Engineer: A tyrosine sits on a strand beside a helix in our target, an NYN domain-containing protein from Glutamicibacter. We start with a three-helix minibinder.

Target: MNTANRTLHLIDLENQLGTGCIKADEITKFMALYRDVTHMQETDHVIIAVSSSAGLLELAMAGTTPYRYLHKSGKDGADHELQNVMLLENIAERFDRIVLASGDGGFVDAVLALGQEGAYVTVVGRTGHISKRLQLVARSMIELPIYDIERLAA

Starting binder: SITDEDITTYLTFAARMATRQVNKFKKKNPGLAEELAKFLEKQMDKYSKLMDKAGEEGAPVEELEVLAGDFNAAIKKKIEELKAKV

How do they meet?

Analyst: The binder's first helix lies against that tyrosine, the target's Tyr69, and its neighbors Leu56 and Ala60. The second runs along the target's helix from Ser53 to Met61, and the third touches the target's Leu57. Structures and outcomes here are all computed, with nothing measured. Each step is compared with the reference, the best design so far.

Engineer: What does T12V do? The binder's Thr12 rests on the target's Leu56 and Ala60.

Analyst: The predicted effect is positive, and this becomes the reference. Val12 keeps those contacts and adds the target's Tyr69, which also gains a hydrogen bond from the binder's Arg16. Swapping a hydroxyl for a methyl probably suits this nonpolar patch.

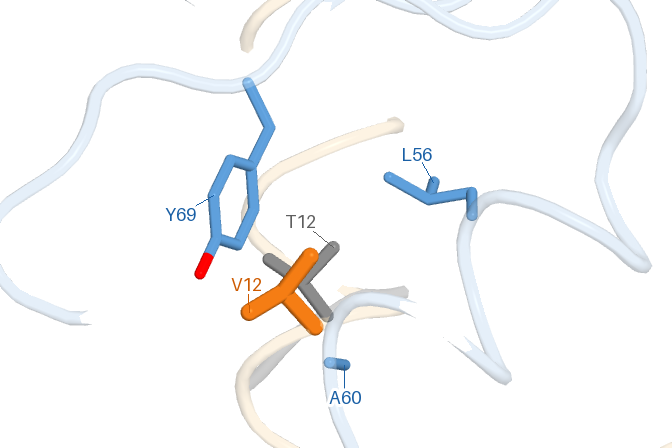
T12V by the target's Leu56, Ala60 and Tyr69, with the old side chain gray, the new orange and target residues blue. Here and below, any dashes link polar atoms that lie close in one sampled model; only those that persist from model to model count as bonds in the text.

Engineer: And K46I? The binder's Lys46, in its second helix, has no lasting target contact.

Analyst: It is expected to be a much weaker binder, with no reliable placement on the target. The contacts don't explain why.

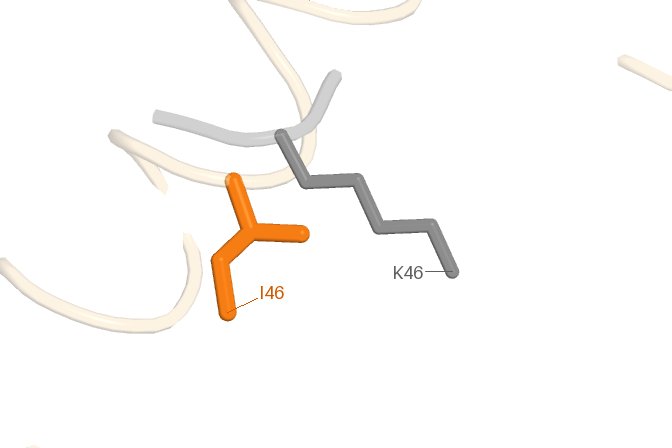
K46I, with no target residue near enough to draw.

Engineer: D4S removes the binder's salt bridge from Asp4 to the target's Lys72.

Analyst: The predicted effect is neutral, so the reference stays. Ser4 holds no steady contact, suggesting the bridge contributes little.

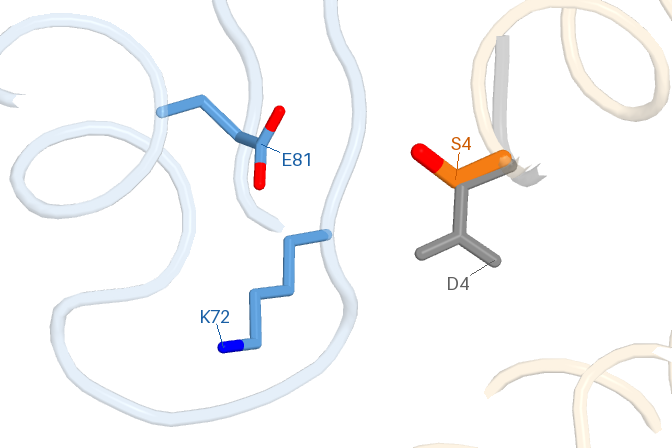
D4S with the target's Lys72 and Glu81.

Engineer: What about V12I, R16K and D45K together? The binder's Arg16 lies against the target's Ala60 and Tyr69, hydrogen-bonding to the former's backbone and to the tyrosine. Val12 fills its patch; Asp45 has no steady partner.

Analyst: A weaker binder is expected. Ile12 keeps valine's contacts and Lys45 gains none, while Lys16 retains only packing on the target's Ala60. The lost hydrogen bonds may matter, but no substitution is isolated.

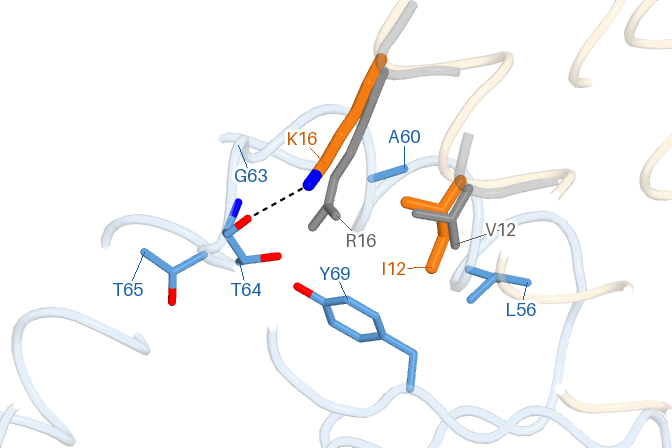
R16K and V12I near the target's Leu56, Ala60 and Tyr69.

Engineer: And S48P, where the binder's Ser48 sits against the target's Ser53 and Ala54?

Analyst: The predicted effect is strongly negative, and the docking becomes uncertain. Proline lacks a backbone amide hydrogen and probably distorts the second helix.

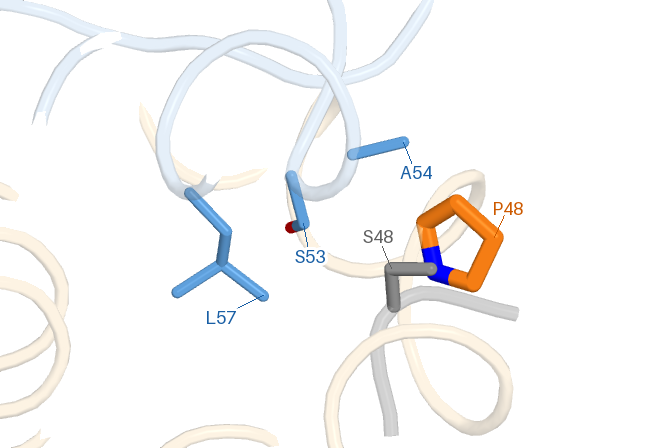
S48P overlaid on the earlier pose, by the target's Ser53, Ala54 and Leu57.

Engineer: Next come L11E, V12I and E56D. The binder's Leu11 and Val12 both touch the target's Leu56, and its Glu56 touches the target's Ser73.

Analyst: This is expected to be a far weaker binder, with no dependable pose. A charge against the target's leucine could be costly, though the substitutions share the blame.

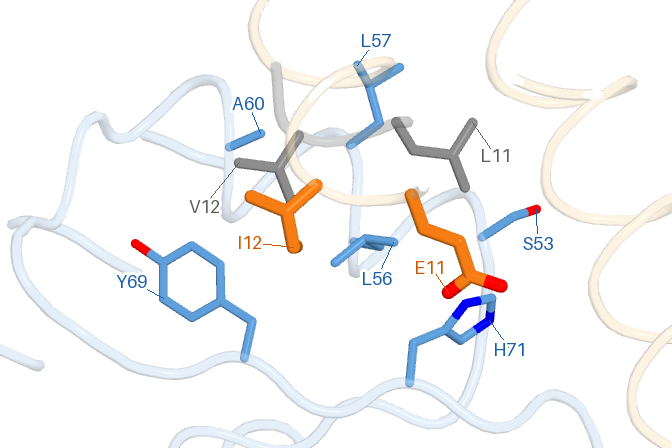
V12I and L11E near the target's Leu56, Leu57 and Ala60.

Engineer: How about E5L with G55L? The binder's Glu5 forms a salt bridge with the target's Arg68 and lies against Leu70; its Gly55 grazes the target's Ser73.

Analyst: The predicted effect is sharply negative, leaving the placement unresolved. Losing the charge pair, crowding the target's loop, or both could be responsible.

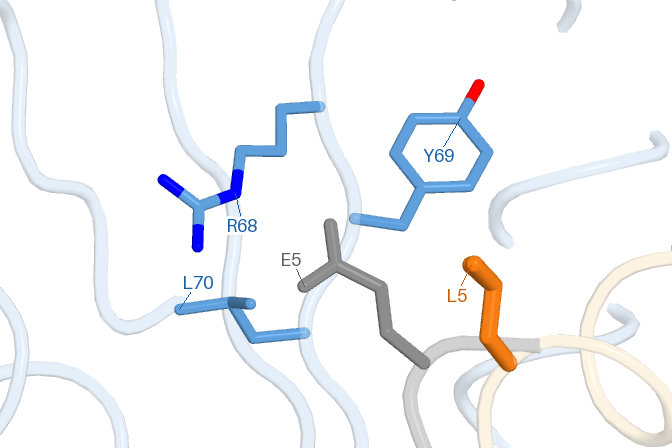
E5L with the target's Arg68, Tyr69 and Leu70.

Engineer: Consider T8L, S48I and E56F. The binder's Thr8 nestles against the target's Leu56 and Tyr69 and hydrogen-bonds to His71. Ser48 meets the target's Ser53 and Ala54, and Glu56 the target's Ser73.

Analyst: Expect a much weaker binder; no convincing complex emerges. Each substitution trades a polar group for nonpolar bulk, which may not fit.

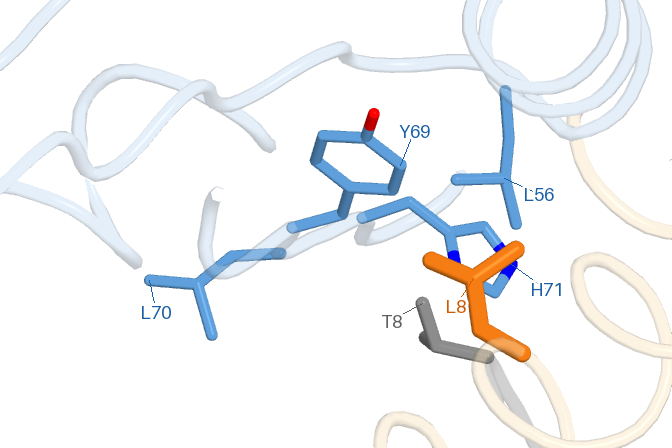
T8L overlaid on the earlier pose, by the target's Leu56, Tyr69 and His71.

Engineer: What of R16F, D52K and F71L? The binder's Arg16 bonds to the target's Ala60 and Tyr69, Asp52 hydrogen-bonds to the target's Ser53 and Ser73, and Phe71 covers the target's Leu57.

Analyst: The predicted effect is heavily negative, without a trustworthy pose. Lysine cannot accept aspartate's hydrogen bonds, but with contacts changed on all three helices, the cause is unclear.

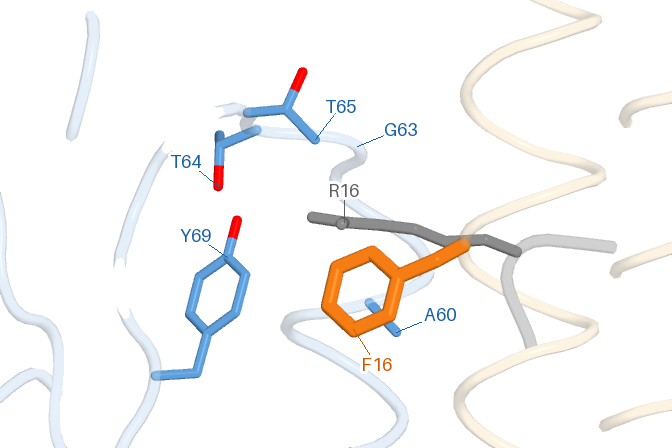
R16F near the target's Ala60, Thr64 and Tyr69.

Engineer: And E5V with F71L, changing the binder residues that meet the target's Arg68 and Leu70, and its Leu57?

Analyst: A far weaker binder is expected, with its position in doubt. The missing salt bridge and the lost ring might each contribute.

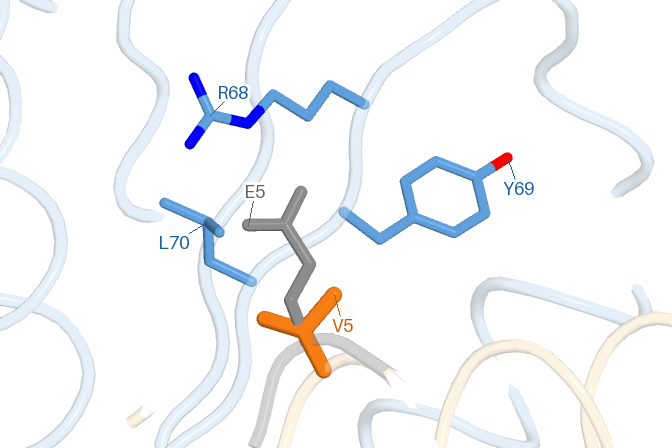
E5V overlaid on the earlier pose, by the target's Arg68, Tyr69 and Leu70.

Engineer: Does R16Y alone matter? It replaces the binder's hydrogen-bonding partner for the target's Ala60 and Tyr69.

Analyst: Its predicted effect is negative. Tyr16 finds no lasting contact; a rigid ring probably cannot match arginine's flexible reach and multiple donors.

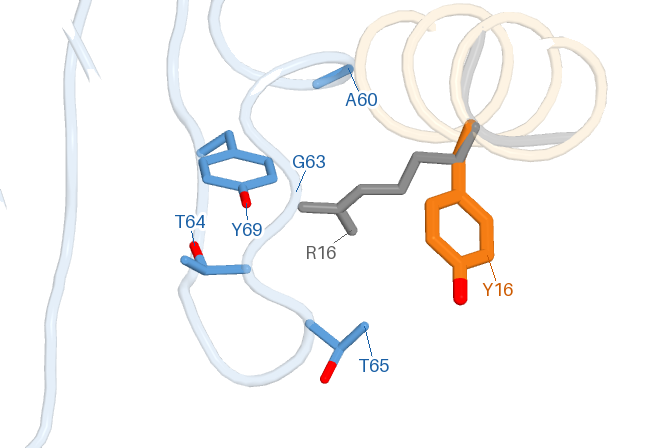
R16Y near the target's Ala60, Thr64 and Tyr69.

Engineer: Now V12I and R16K, again at the target's Ala60 and Tyr69, come with A37V, at a binder position without steady contacts.

Analyst: This is expected to be a weaker binder. Ile12 packs as valine does, Val37 adds no contact, and Lys16 merely brushes the target's Ala60 and Thr64. Positive charge alone seems insufficient, though lysine again isn't isolated.

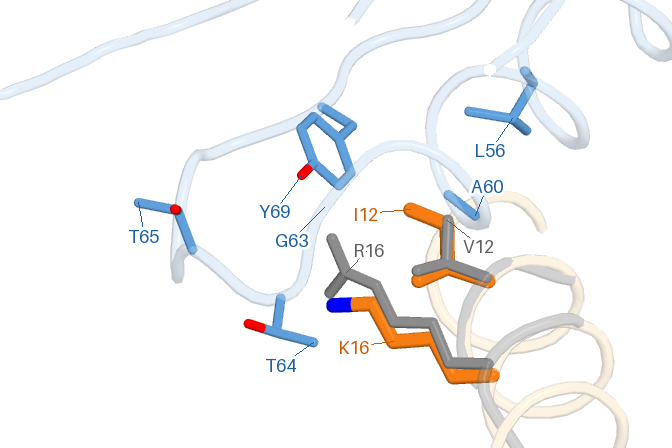
R16K and V12I beside the target's Ala60, Thr64 and Tyr69.

Engineer: What if the same two binder positions, facing the target's Leu56, Ala60 and Tyr69, take V12L and R16N?

Analyst: The predicted effect is strongly negative, and no pose is credible. Asparagine may be too short, and leucine may fit the patch poorly.

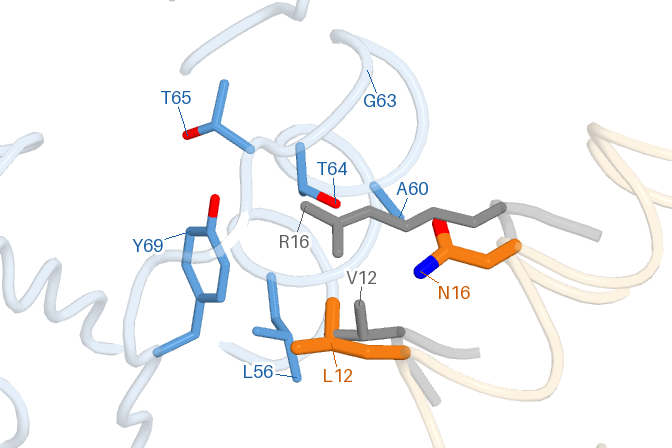
R16N and V12L near the target's Leu56, Ala60 and Tyr69.

Engineer: D4Q with E5L removes the binder's salt bridges to the target's Lys72 and Arg68.

Analyst: The pair is expected to give a weaker binder. Gln4 hydrogen-bonds to the target's His71 backbone, but Leu5 loses touch, and the binder's Thr8 leaves the target's Tyr69. Since D4S is neutral, losing Glu5 is the likelier cause.

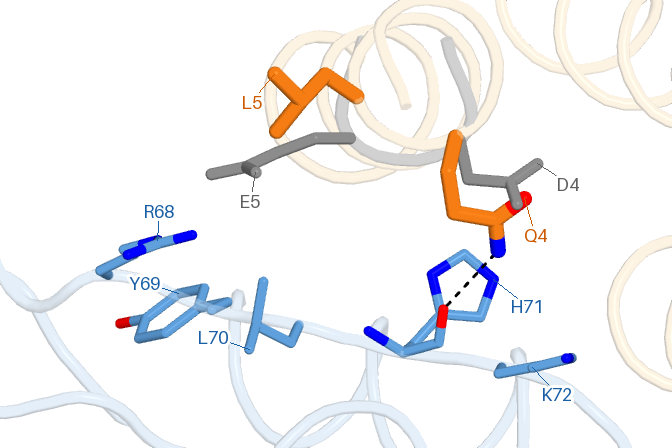
D4Q and E5L along the target's Arg68 through Lys72.

Engineer: How do D4L, L40F and D70E fare? Of these binder residues, only Asp4 has a steady partner, the target's Lys72.

Analyst: The result is expected to be a much stronger binder, and all three enter the reference. Leu4 lies against the target's His71 and Lys72, Phe40 reaches the target's Met61, and Glu70 makes no lasting contact. Added nonpolar packing plausibly helps, but the credit can't be divided.

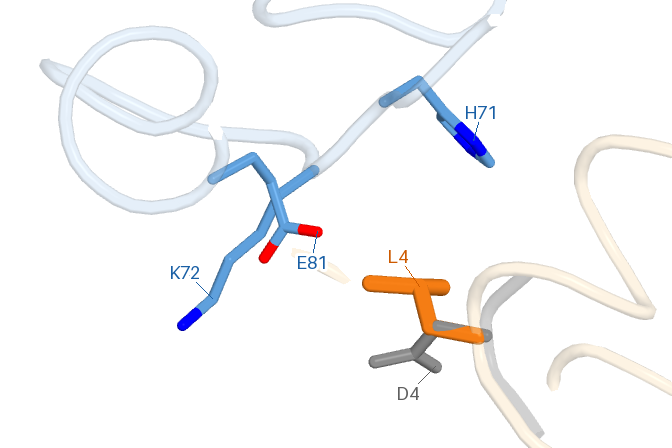
D4L with the target's His71, Lys72 and Glu81.

Engineer: And E5R with V12A? The binder's Glu5 still pairs with the target's Arg68, and Val12 sits on the target's Leu56, Ala60 and Tyr69.

Analyst: The predicted effect is severely negative. The binder docks differently, with Arg5 unpartnered and Ala12 on the target's Met61. Charge repulsion and an underfilled patch are both plausible reasons.

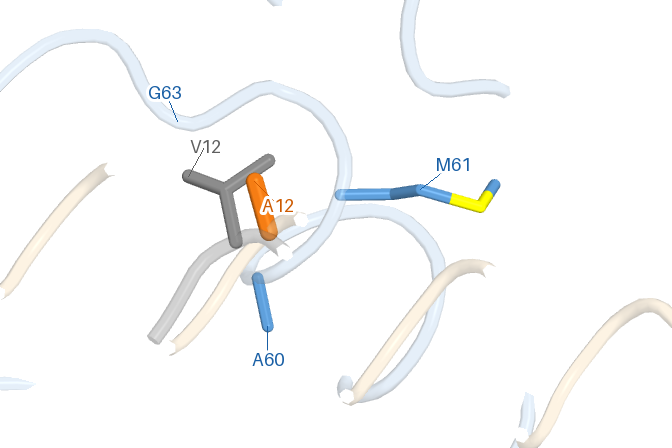
V12A by the target's Ala60, Met61 and Gly63, with the old binder overlaid on the new pose.

Engineer: What about R16Q? The binder's Arg16 now hydrogen-bonds to the target's Tyr69 and the backbone of Ala60, Gly63 and Thr65, and leans on Ala60 and Thr64.

Analyst: A weaker binder is expected. Gln16 keeps only packing on the target's Ala60, while the binder's Leu4 and Thr8 lose their links to the target's His71. Arginine's reach apparently helps seat the whole helix.

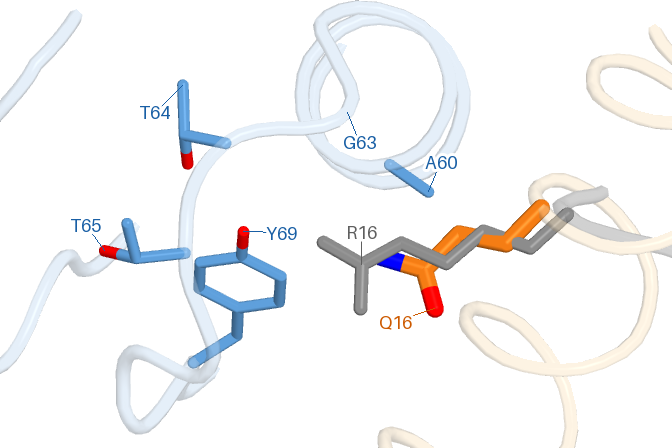
R16Q near the target's Ala60, Gly63, Thr65 and Tyr69.

Engineer: And E63D, in the binder's third helix, where Glu63 has no steady target contact?

Analyst: The predicted effect is negligible, so it isn't kept. Asp63 also lacks a partner. The binder's Arg16 lets go of the target's Ala60, suggesting that contact is dispensable.

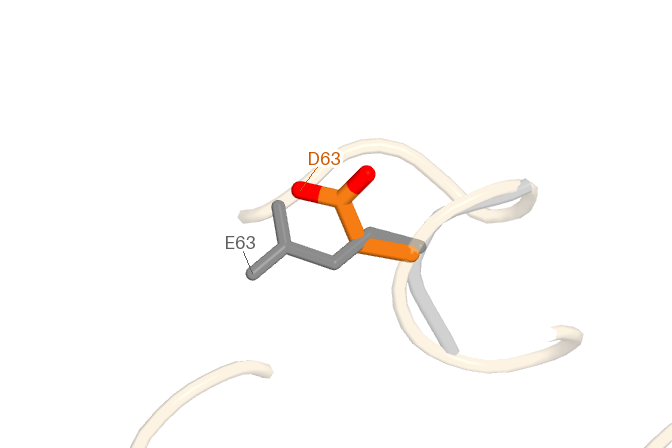
E63D, with no target residue near enough to draw.

Engineer: What do T9N and L50K do? Neither Thr9 nor Leu50 of the binder touches the target consistently.

Analyst: The predicted effect is positive, and both join the reference. Neither new residue makes a lasting contact. The binder's Asp52 gains a hydrogen bond to the target's Ala54 backbone, while Arg16 releases the target's Ala60. Any benefit seems indirect, and neither substitution is isolated.

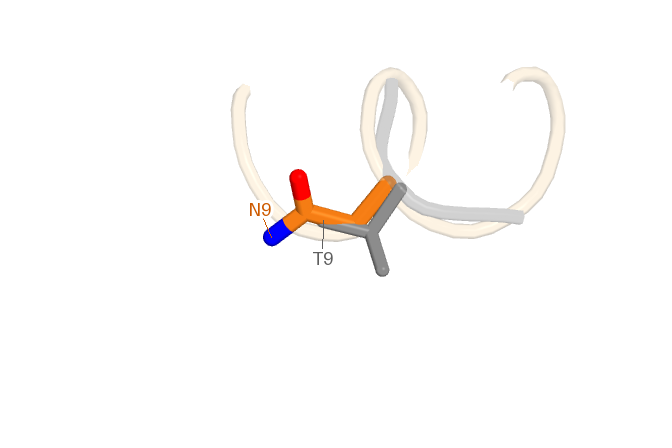
T9N, with no target residue near enough to draw.

Engineer: Which design is best overall?

Analyst: That one, carrying D4L, T9N, T12V, L40F, L50K and D70E. It is expected to be a much stronger binder than the start, and its interface is modelled with confidence.

Final binder: SITLEDITNYLVFAARMATRQVNKFKKKNPGLAEELAKFFEKQMDKYSKKMDKAGEEGAPVEELEVLAGEFNAAIKKKIEELKAKV

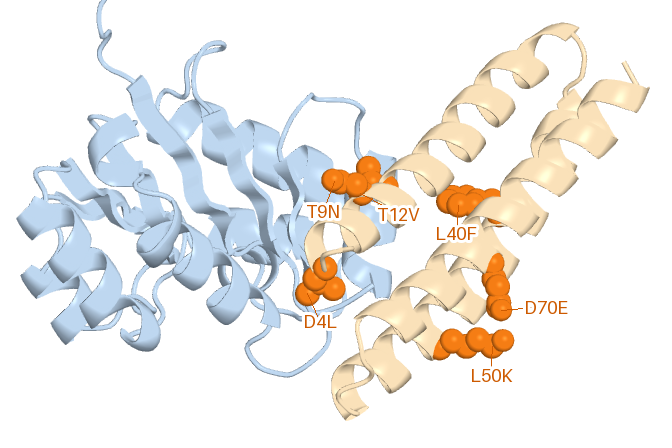
The final complex, with the target pale blue, the binder pale orange and changed side chains as orange spheres.

Engineer: So what does this target want?

Analyst: The predictions favor nonpolar packing edged by polar anchors. Valine at binder position 12 suits the target's Leu56, Ala60 and Tyr69, supported by the binder's Thr8 and Leu11. The binder's Phe40, Met44 and Phe71 cover the target's Leu57 and Met61, and Leu4 meets the target's His71 and Lys72, though their individual worth is unknown.

At the edges, they favor arginine at binder position 16, reaching the target's Tyr69 and loop backbone, and glutamate at 5, facing the target's Arg68. The binder's Ser48 and Asp52 sit against the target's Ser53 and Ala54, with the aspartate supplying hydrogen bonds.

They disfavor replacing Arg16, proline at 48 and isoleucine at 46. Less certainly, since those substitutions come in groups, avoid losing the acid at 5, charging position 11, or adding bulk at 8, 48 and 55.